The binder, an antibody Fv, covers a patch of bacterial phenolic acid decarboxylase where strands rich in aromatic side chains are bordered by loops. All structures and binding changes here are computed, not measured.

Target: MKMDCRTLADFLGMHFIYTYDNGWEYELYVKNSHTIDYRIHGGMVAGRWVKNQEVDLVQLIEGVFKITWTEPTGTDVALDFMPCEKRVHGMIFFPKLGT

Starting binder: VH: EVQLVQSGAEVKKPGESLKISCKGSGYTFTDYWMGWVRQMPGKGLEWMGIIYPDDSDTRYSPSFQGQVTISADKSISTAYLQWSSLKASDTAMYYCARLGHDFGLGIFFAYWGQGTLVTVSS VL: QSVLTQPPSVSGAPGQRVTISCTGSSSNSGIPNNYHWYQQLPGTAPKLLIYGVSRRASGVPDRFSGSKSGTSASLAITGLQSEDEADYYCQSDDRSRNAIVFGGGTKLTVL

Predicted complex (target, then binder):
Amino acid sequence: MKMDCRTLADFLGMHFIYTYDNGWEYELYVKNSHTIDYRIHGGMVAGRWVKNQEVDLVQLIEGVFKITWTEPTGTDVALDFMPCEKRVHGMIFFPKLGT
Amino acid sequence: EVQLVQSGAEVKKPGESLKISCKGSGYTFTDYWMGWVRQMPGKGLEWMGIIYPDDSDTRYSPSFQGQVTISADKSISTAYLQWSSLKASDTAMYYCARLGHDFGLGIFFAYWGQGTLVTVSS
Amino acid sequence: QSVLTQPPSVSGAPGQRVTISCTGSSSNSGIPNNYHWYQQLPGTAPKLLIYGVSRRASGVPDRFSGSKSGTSASLAITGLQSEDEADYYCQSDDRSRNAIVFGGGTKLTVL
Repeated sequence: MKMDCRTLADFLGMHFIYTYDNGWEYELYVKNSHTIDYRIHGGMVAGRWVKNQEVDLVQLIEGVFKITWTEPTGTDVALDFMPCEKRVHGMIFFPKLGT
Repeated sequence: EVQLVQSGAEVKKPGESLKISCKGSGYTFTDYWMGWVRQMPGKGLEWMGIIYPDDSDTRYSPSFQGQVTISADKSISTAYLQWSSLKASDTAMYYCARLGHDFGLGIFFAYWGQGTLVTVSS
Repeated sequence: QSVLTQPPSVSGAPGQRVTISCTGSSSNSGIPNNYHWYQQLPGTAPKLLIYGVSRRASGVPDRFSGSKSGTSASLAITGLQSEDEADYYCQSDDRSRNAIVFGGGTKLTVL
């Protein structure tokens, strides 16, 4: 049985909804192999998409994908997706002050 | 270079209408929220509301809901703040400010207009 | 309902270090990098000074720094100069009301 979560082709076009440790619910859309859209489902601008965020996307192993990008502010985001297990794990790295 | 240029100072009487403007340049106007902030003479900053110009999604501070109208004309990259009937208590400096956004840092006012002084007196 | 408390004023002599506090009292929990600072020089528009608690905006000297402990944020200014005389505002979200909130502002006087 083919599971629709194992390959890069399966991963493209997926939507992920998850709660980050800041308490907000995020939605991330894997638009293509180098672009995502995301939105926050809480706060003042809830529901509004941030479109066409350029990313690096790599399949680490079957069913495990890493997406990384740098926000215009310099914030680095790294998210690991395991769609078959309905799991997301991520880190946000804030740039050093004054560097 | 992001620039927000506001319309000039206004002197009005109570009961008159007014529409002030804020023209954005140096960025894609429809990609960012624009906010309005009031500063009464000698007082602090008060956010009034925000608008997403692409589709005019508009969200007001509870203190200003129903007191002003925020709008935008994306064809000329301009946001507006409007009163149908001014009061003396509307005397203040009004700033537009373009919001910044960040995946983890939330919402902040990244760029500010020069301000529009509105004076309402009998 | 405004829940960001700042001292109304602080003062310092040239070359000294001053700090300005911004204390959230209820609804601002859950987003630890959710404090931003603005400088308003006399007769001018505010400008972004610090965002995300500790990040300096473009062109802001490194003698300005931000920090946070719990629900309290601090702006520190070292090597105080006369041009630093201004009003300083902190800002955050009120997540429970989906609202943006400013602190009441702090007037910095350089002696």

Numbering runs sequentially along each chain, not by an antibody scheme. Each mutant is made from the best design so far, the incumbent, and compared with it.

Q: Light-chain R95 rests against target G23 and W24. Would you expect R to Y at position 95 to loosen the binder's hold?

A: No, the predicted hold tightens, and this mutant becomes the incumbent. Tyrosine meets target W24, I40, H41 and G42 and hydrogen-bonds to the E25 backbone, while its own backbone pairs with target G43. A ring with a polar tip seems to suit this mix of aromatic surface and exposed backbone.

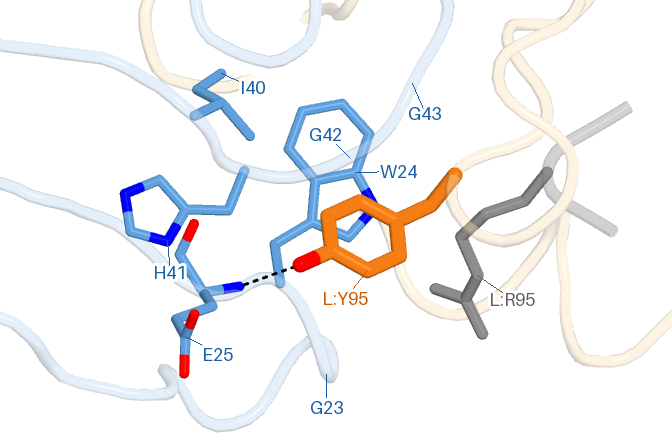
Light-chain R to Y at position 95, old side chain gray and new orange, with target W24, E25 and I40 to G43 in blue. Here and below, any dashes link polar atoms that lie close in one sampled model; only those that persist from model to model count as bonds in the text.

Q: Heavy-chain I107 touches target M44. Would I to E at position 107 strengthen the grip?

A: Yes, modelled binding strengthens, and the mutation stays. Glutamate lies against target V45, and heavy-chain H101 and F103 gain hydrogen bonds to target Y38 and E71, respectively. The benefit may come partly from the loop settling differently.

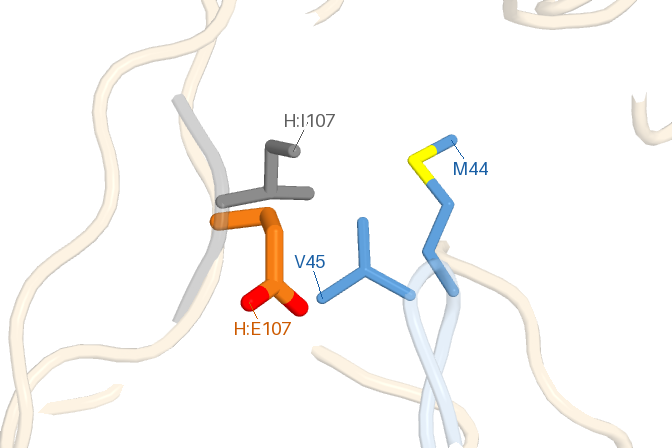
Heavy-chain I to E at position 107, with target M44 and V45.

Q: Light-chain G30 grazes target N22. How would binding shift with G to A at position 30?

A: It is predicted to stay about level, so the incumbent stands. The added methyl group finds no new contact.

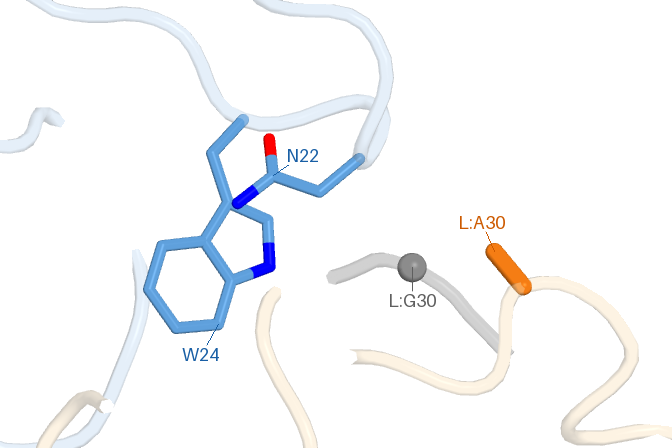
Light-chain G to A at position 30, with target N22 and W24.

Q: Heavy-chain G106 brushes target W24, and light-chain A99 skims target G43 and M44. Do G to L at position 106 and A to R at position 99 favour or disfavour binding?

A: Together they favour predicted binding, and both are kept. The leucine reaches target F94, neighbouring heavy-chain L105 moves from F94 to W24, and the arginine remains peripheral. Better hydrophobic packing is plausible, though neither mutation is tested alone.

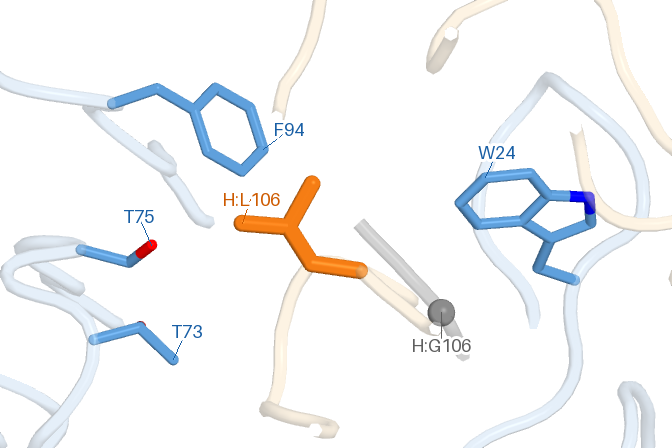
Heavy-chain G to L at position 106, with target W24 and F94.

Q: Heavy-chain Y52 leans on target R48, while heavy-chain G104 lightly touches target W24, Y26, I92 and F94. Would you expect Y to F at position 52 with G to E at position 104 to loosen the hold?

A: Yes, the computed hold loosens greatly, and the pair is dropped. Phenylalanine still meets target R48, and glutamate presses on target Y26. A charge in such nonpolar surroundings may be costly, but either mutation could be responsible.

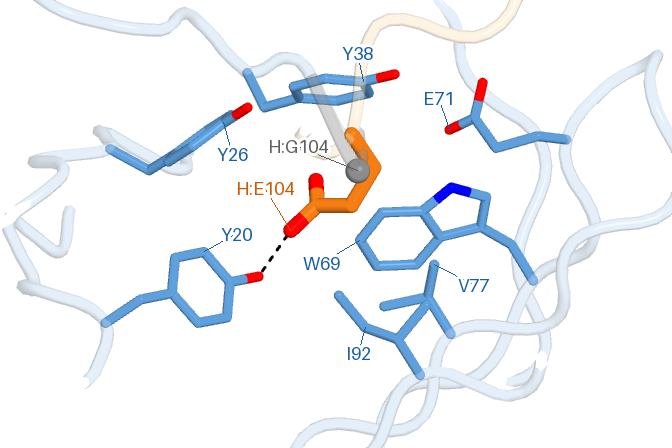
Heavy-chain G to E at position 104, with target Y26, Y38 and I92.

Q: Would heavy-chain Y to F at position 52 alone, against target R48, strengthen the grip?

A: No, the predicted grip is far weaker, and the incumbent stays. The ring remains on target R48, while the third heavy-chain binding loop loses contacts with target I40, V45 and L79. The local contacts do not explain why removing a hydroxyl costs so much.

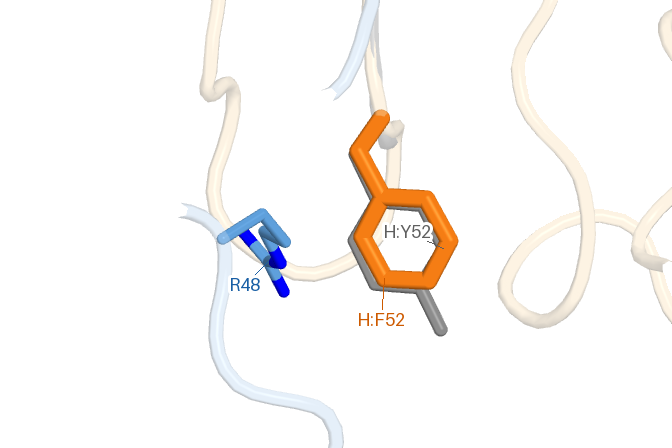
Heavy-chain Y to F at position 52, with target R48 and the old binder overlaid on the new pose.

Q: Heavy-chain D31 has no lasting target contact, and heavy-chain H101 touches target V45. How would binding shift with D to S at position 31 and H to L at position 101?

A: It is expected to weaken sharply, so neither is kept. The binder shifts, leucine meets target F94, and serine stays out of contact. Heavy-chain D102 loses its hydrogen bond to target T73, suggesting that the loop sits less well.

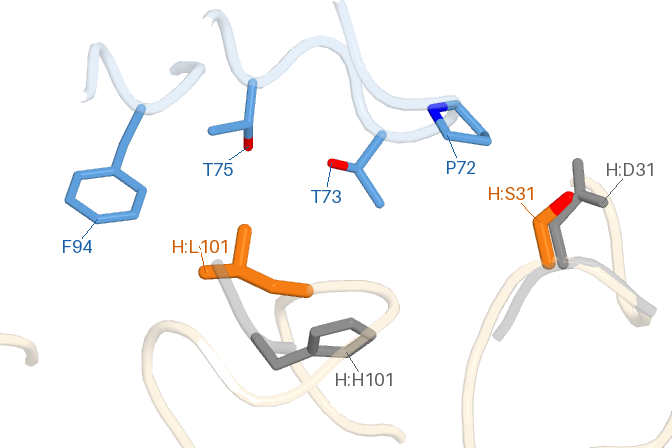
Heavy-chain H to L at position 101 and D to S at position 31, with target T73 and F94 and the old binder overlaid on the new pose.

Q: Heavy-chain E107 now touches target G43 and M44 and hydrogen-bonds to the M44 and V45 backbone. Does E to L at position 107 favour or disfavour binding?

A: It strongly disfavours modelled binding, so glutamate stays. Leucine contacts target M44 and V45, but its side chain cannot hydrogen-bond. Isoleucine also trails glutamate, suggesting that this stretch of backbone prefers a polar partner.

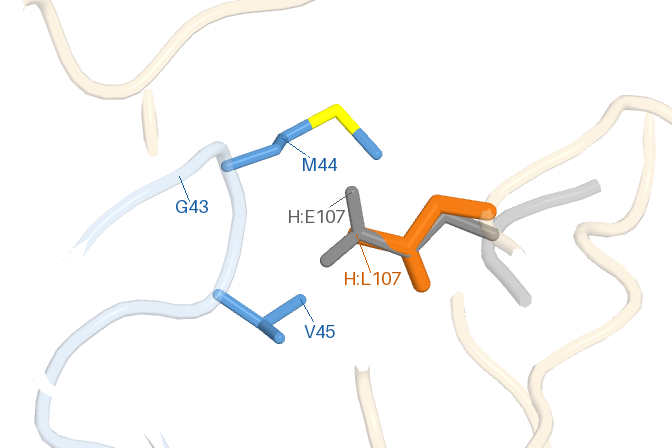
Heavy-chain E to L at position 107, with target G43, M44 and V45.

Q: Heavy-chain Y52 rests on target R48, while heavy-chain G100 and light-chain S96 lack stable target contacts. Would you expect Y to F at position 52, G to F at position 100 and S to Y at position 96 to loosen the hold?

A: No, the predicted hold tightens, and all three are carried forward. Heavy-chain F100 nestles among target T73, F94, P95 and L97, light-chain Y96 hydrogen-bonds to the target G23 backbone, and heavy-chain F52 stays on target R48. The new contacts probably outweigh a mutation that is harmful alone, though their shares cannot be separated.

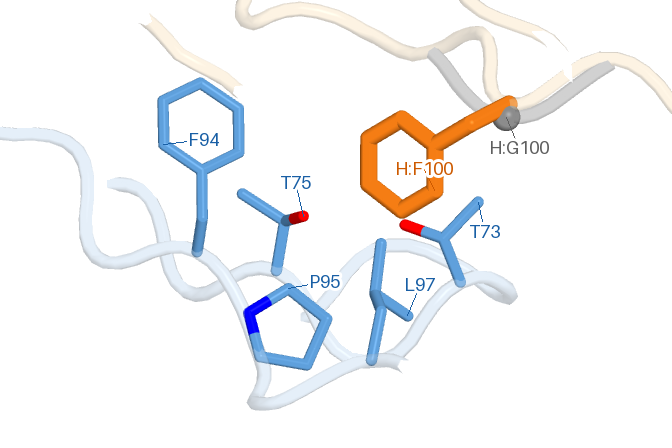
Heavy-chain G to F at position 100, with target T73, F94, P95 and L97 and the old binder overlaid on the new pose.

Q: Light-chain Y95 touches target W24, H41 and G42 and hydrogen-bonds to the backbone at E25, G42 and G43. Would Y to M at position 95 strengthen the grip?

A: No, the computed grip weakens, and tyrosine stays. Methionine reaches only target G23 and W24. Like the original arginine, it makes none of those hydrogen bonds, a likely reason both do worse.

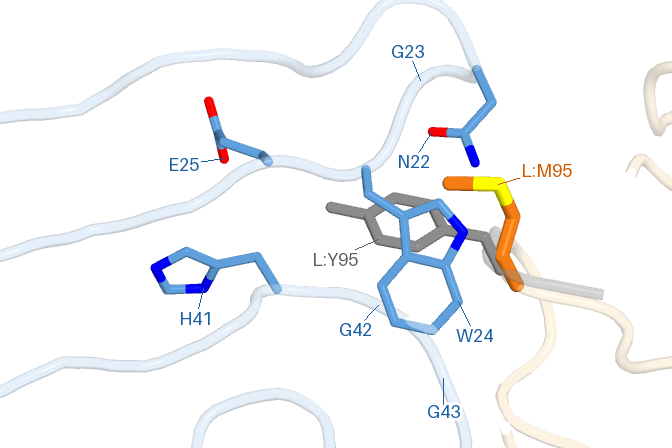
Light-chain Y to M at position 95, with target G23, W24, E25 and G42.

Q: Heavy-chain D102 hydrogen-bonds to target T73 and T75, close to E71. Light-chain A57 grazes target K96 and L97, and light-chain N98 touches target A46. How would binding shift with D to G at position 102, A to P at position 57 and N to G at position 98?

A: It is predicted to weaken, and the incumbent stands. All three replacements make only glancing contact. Losing the aspartate's hydrogen bonds may outweigh relief from repulsion by target E71, but the other mutations could contribute.

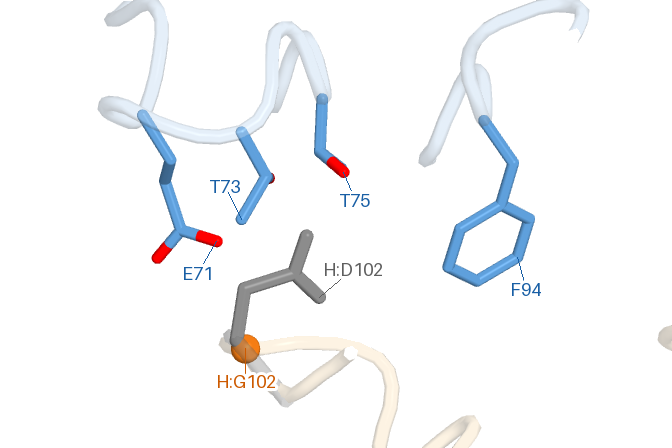
Heavy-chain D to G at position 102, with target E71, T73 and T75.

Q: Heavy-chain F103 sits among target Y26, Y38, W69, E71, V77, L79 and I92. Does F to M at position 103 favour or disfavour binding?

A: It heavily disfavours predicted binding and is discarded. Methionine preserves a backbone hydrogen bond to target Y26 but no longer reaches L79 or I92. A broad, rigid ring probably fills this pocket better than a flexible chain.

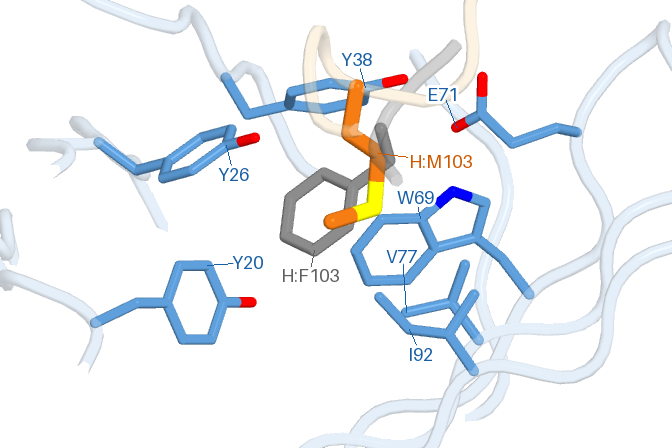
Heavy-chain F to M at position 103, with target Y26, Y38, W69 and I92.

Q: Light-chain N98 lies against target A46. Would you expect N to R at position 98 to loosen the hold?

A: No, the modelled hold is essentially unchanged, and the incumbent remains. Arginine adds contact with target G43, perhaps offset by light-chain contacts lost at target N22 and W24.

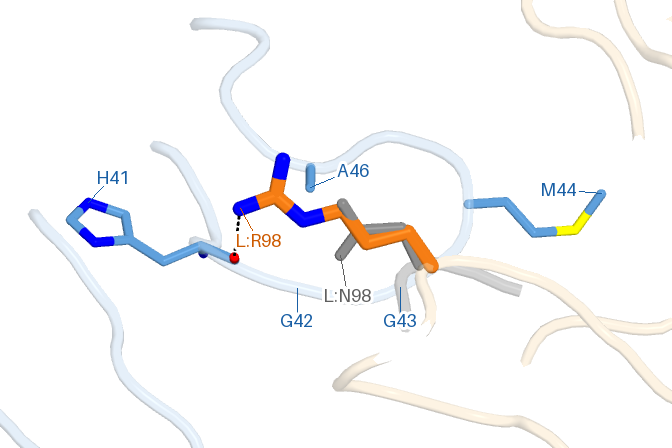
Light-chain N to R at position 98, with target G43 and A46.

Q: Heavy-chain F100 contacts target T73, F94, P95 and L97, while light-chain A57 skims target K96 and L97. Would F to V at position 100 with A to L at position 57 strengthen the grip?

A: No, the predicted grip weakens, and neither is adopted. Valine only brushes target T73, and leucine finds no stable contact. Valine is probably too short to cover this patch, though its effect is not isolated.

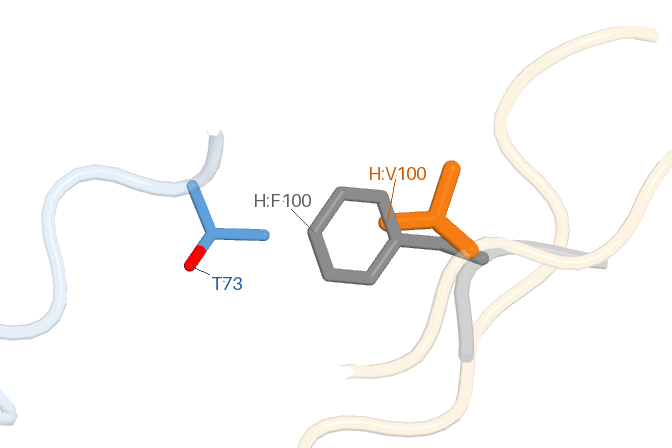
Heavy-chain F to V at position 100, with target T73 and the old binder overlaid on the new pose.

Q: Light-chain Y95 bridges target W24, E25 and H41 to G43, and light-chain N98 meets target A46. How would binding shift with Y to V at position 95 and N to I at position 98?

A: It is expected to weaken, so the incumbent stays. Valine retains only target W24, and isoleucine scarcely reaches target G43, M44 and A46. Losing tyrosine's hydrogen bonds is again a plausible cause, although both mutations may matter.

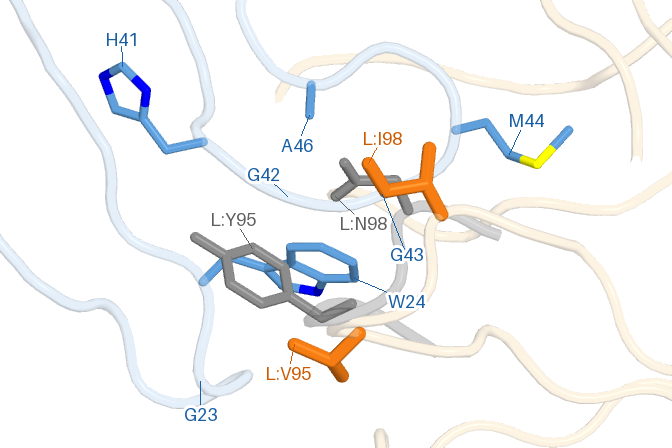
Light-chain Y to V at position 95 and N to I at position 98, with target W24, G43 and A46.

The best design is predicted to bind far better than the start. It carries heavy-chain F52, F100, L106 and E107 with light-chain Y95, Y96 and R99.

Final binder: VH: EVQLVQSGAEVKKPGESLKISCKGSGYTFTDYWMGWVRQMPGKGLEWMGIIFPDDSDTRYSPSFQGQVTISADKSISTAYLQWSSLKASDTAMYYCARLFHDFGLLEFFAYWGQGTLVTVSS VL: QSVLTQPPSVSGAPGQRVTISCTGSSSNSGIPNNYHWYQQLPGTAPKLLIYGVSRRASGVPDRFSGSKSGTSASLAITGLQSEDEADYYCQSDDYYRNRIVFGGGTKLTVL

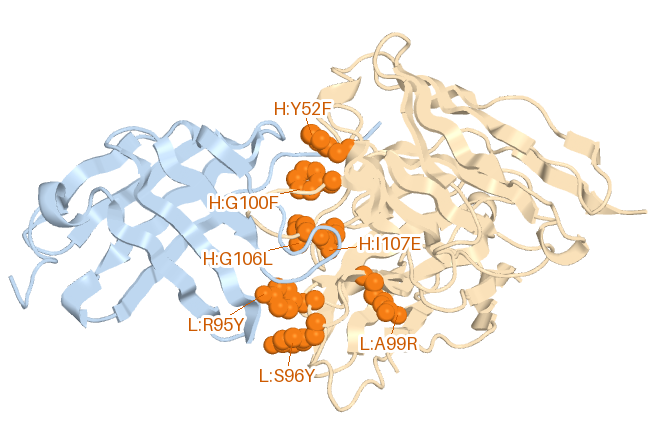
The final complex, with the target pale blue, the binder pale orange and the changed side chains as orange spheres.

The predictions favour an aromatic ring at heavy-chain 103 for the pocket on the target's strands, glutamate at heavy-chain 107 for the target's M44 backbone, and tyrosine at light-chain 95 between target W24 and G42. Combined mutants lend less direct support to bulky hydrophobic side chains at heavy-chain 100 and 106 around target F94, and to hydrogen bonding from heavy-chain D102 and light-chain Y96. Heavy-chain D55 and D57 form salt bridges with target R48, though neither is varied.

The predictions argue against replacing the rings at heavy-chain 103 or light-chain 95, against a hydrophobic side chain at heavy-chain 107 and, tentatively, against glutamate at heavy-chain 104. At heavy-chain 52, the only isolated comparison favours tyrosine, even though the best design carries phenylalanine.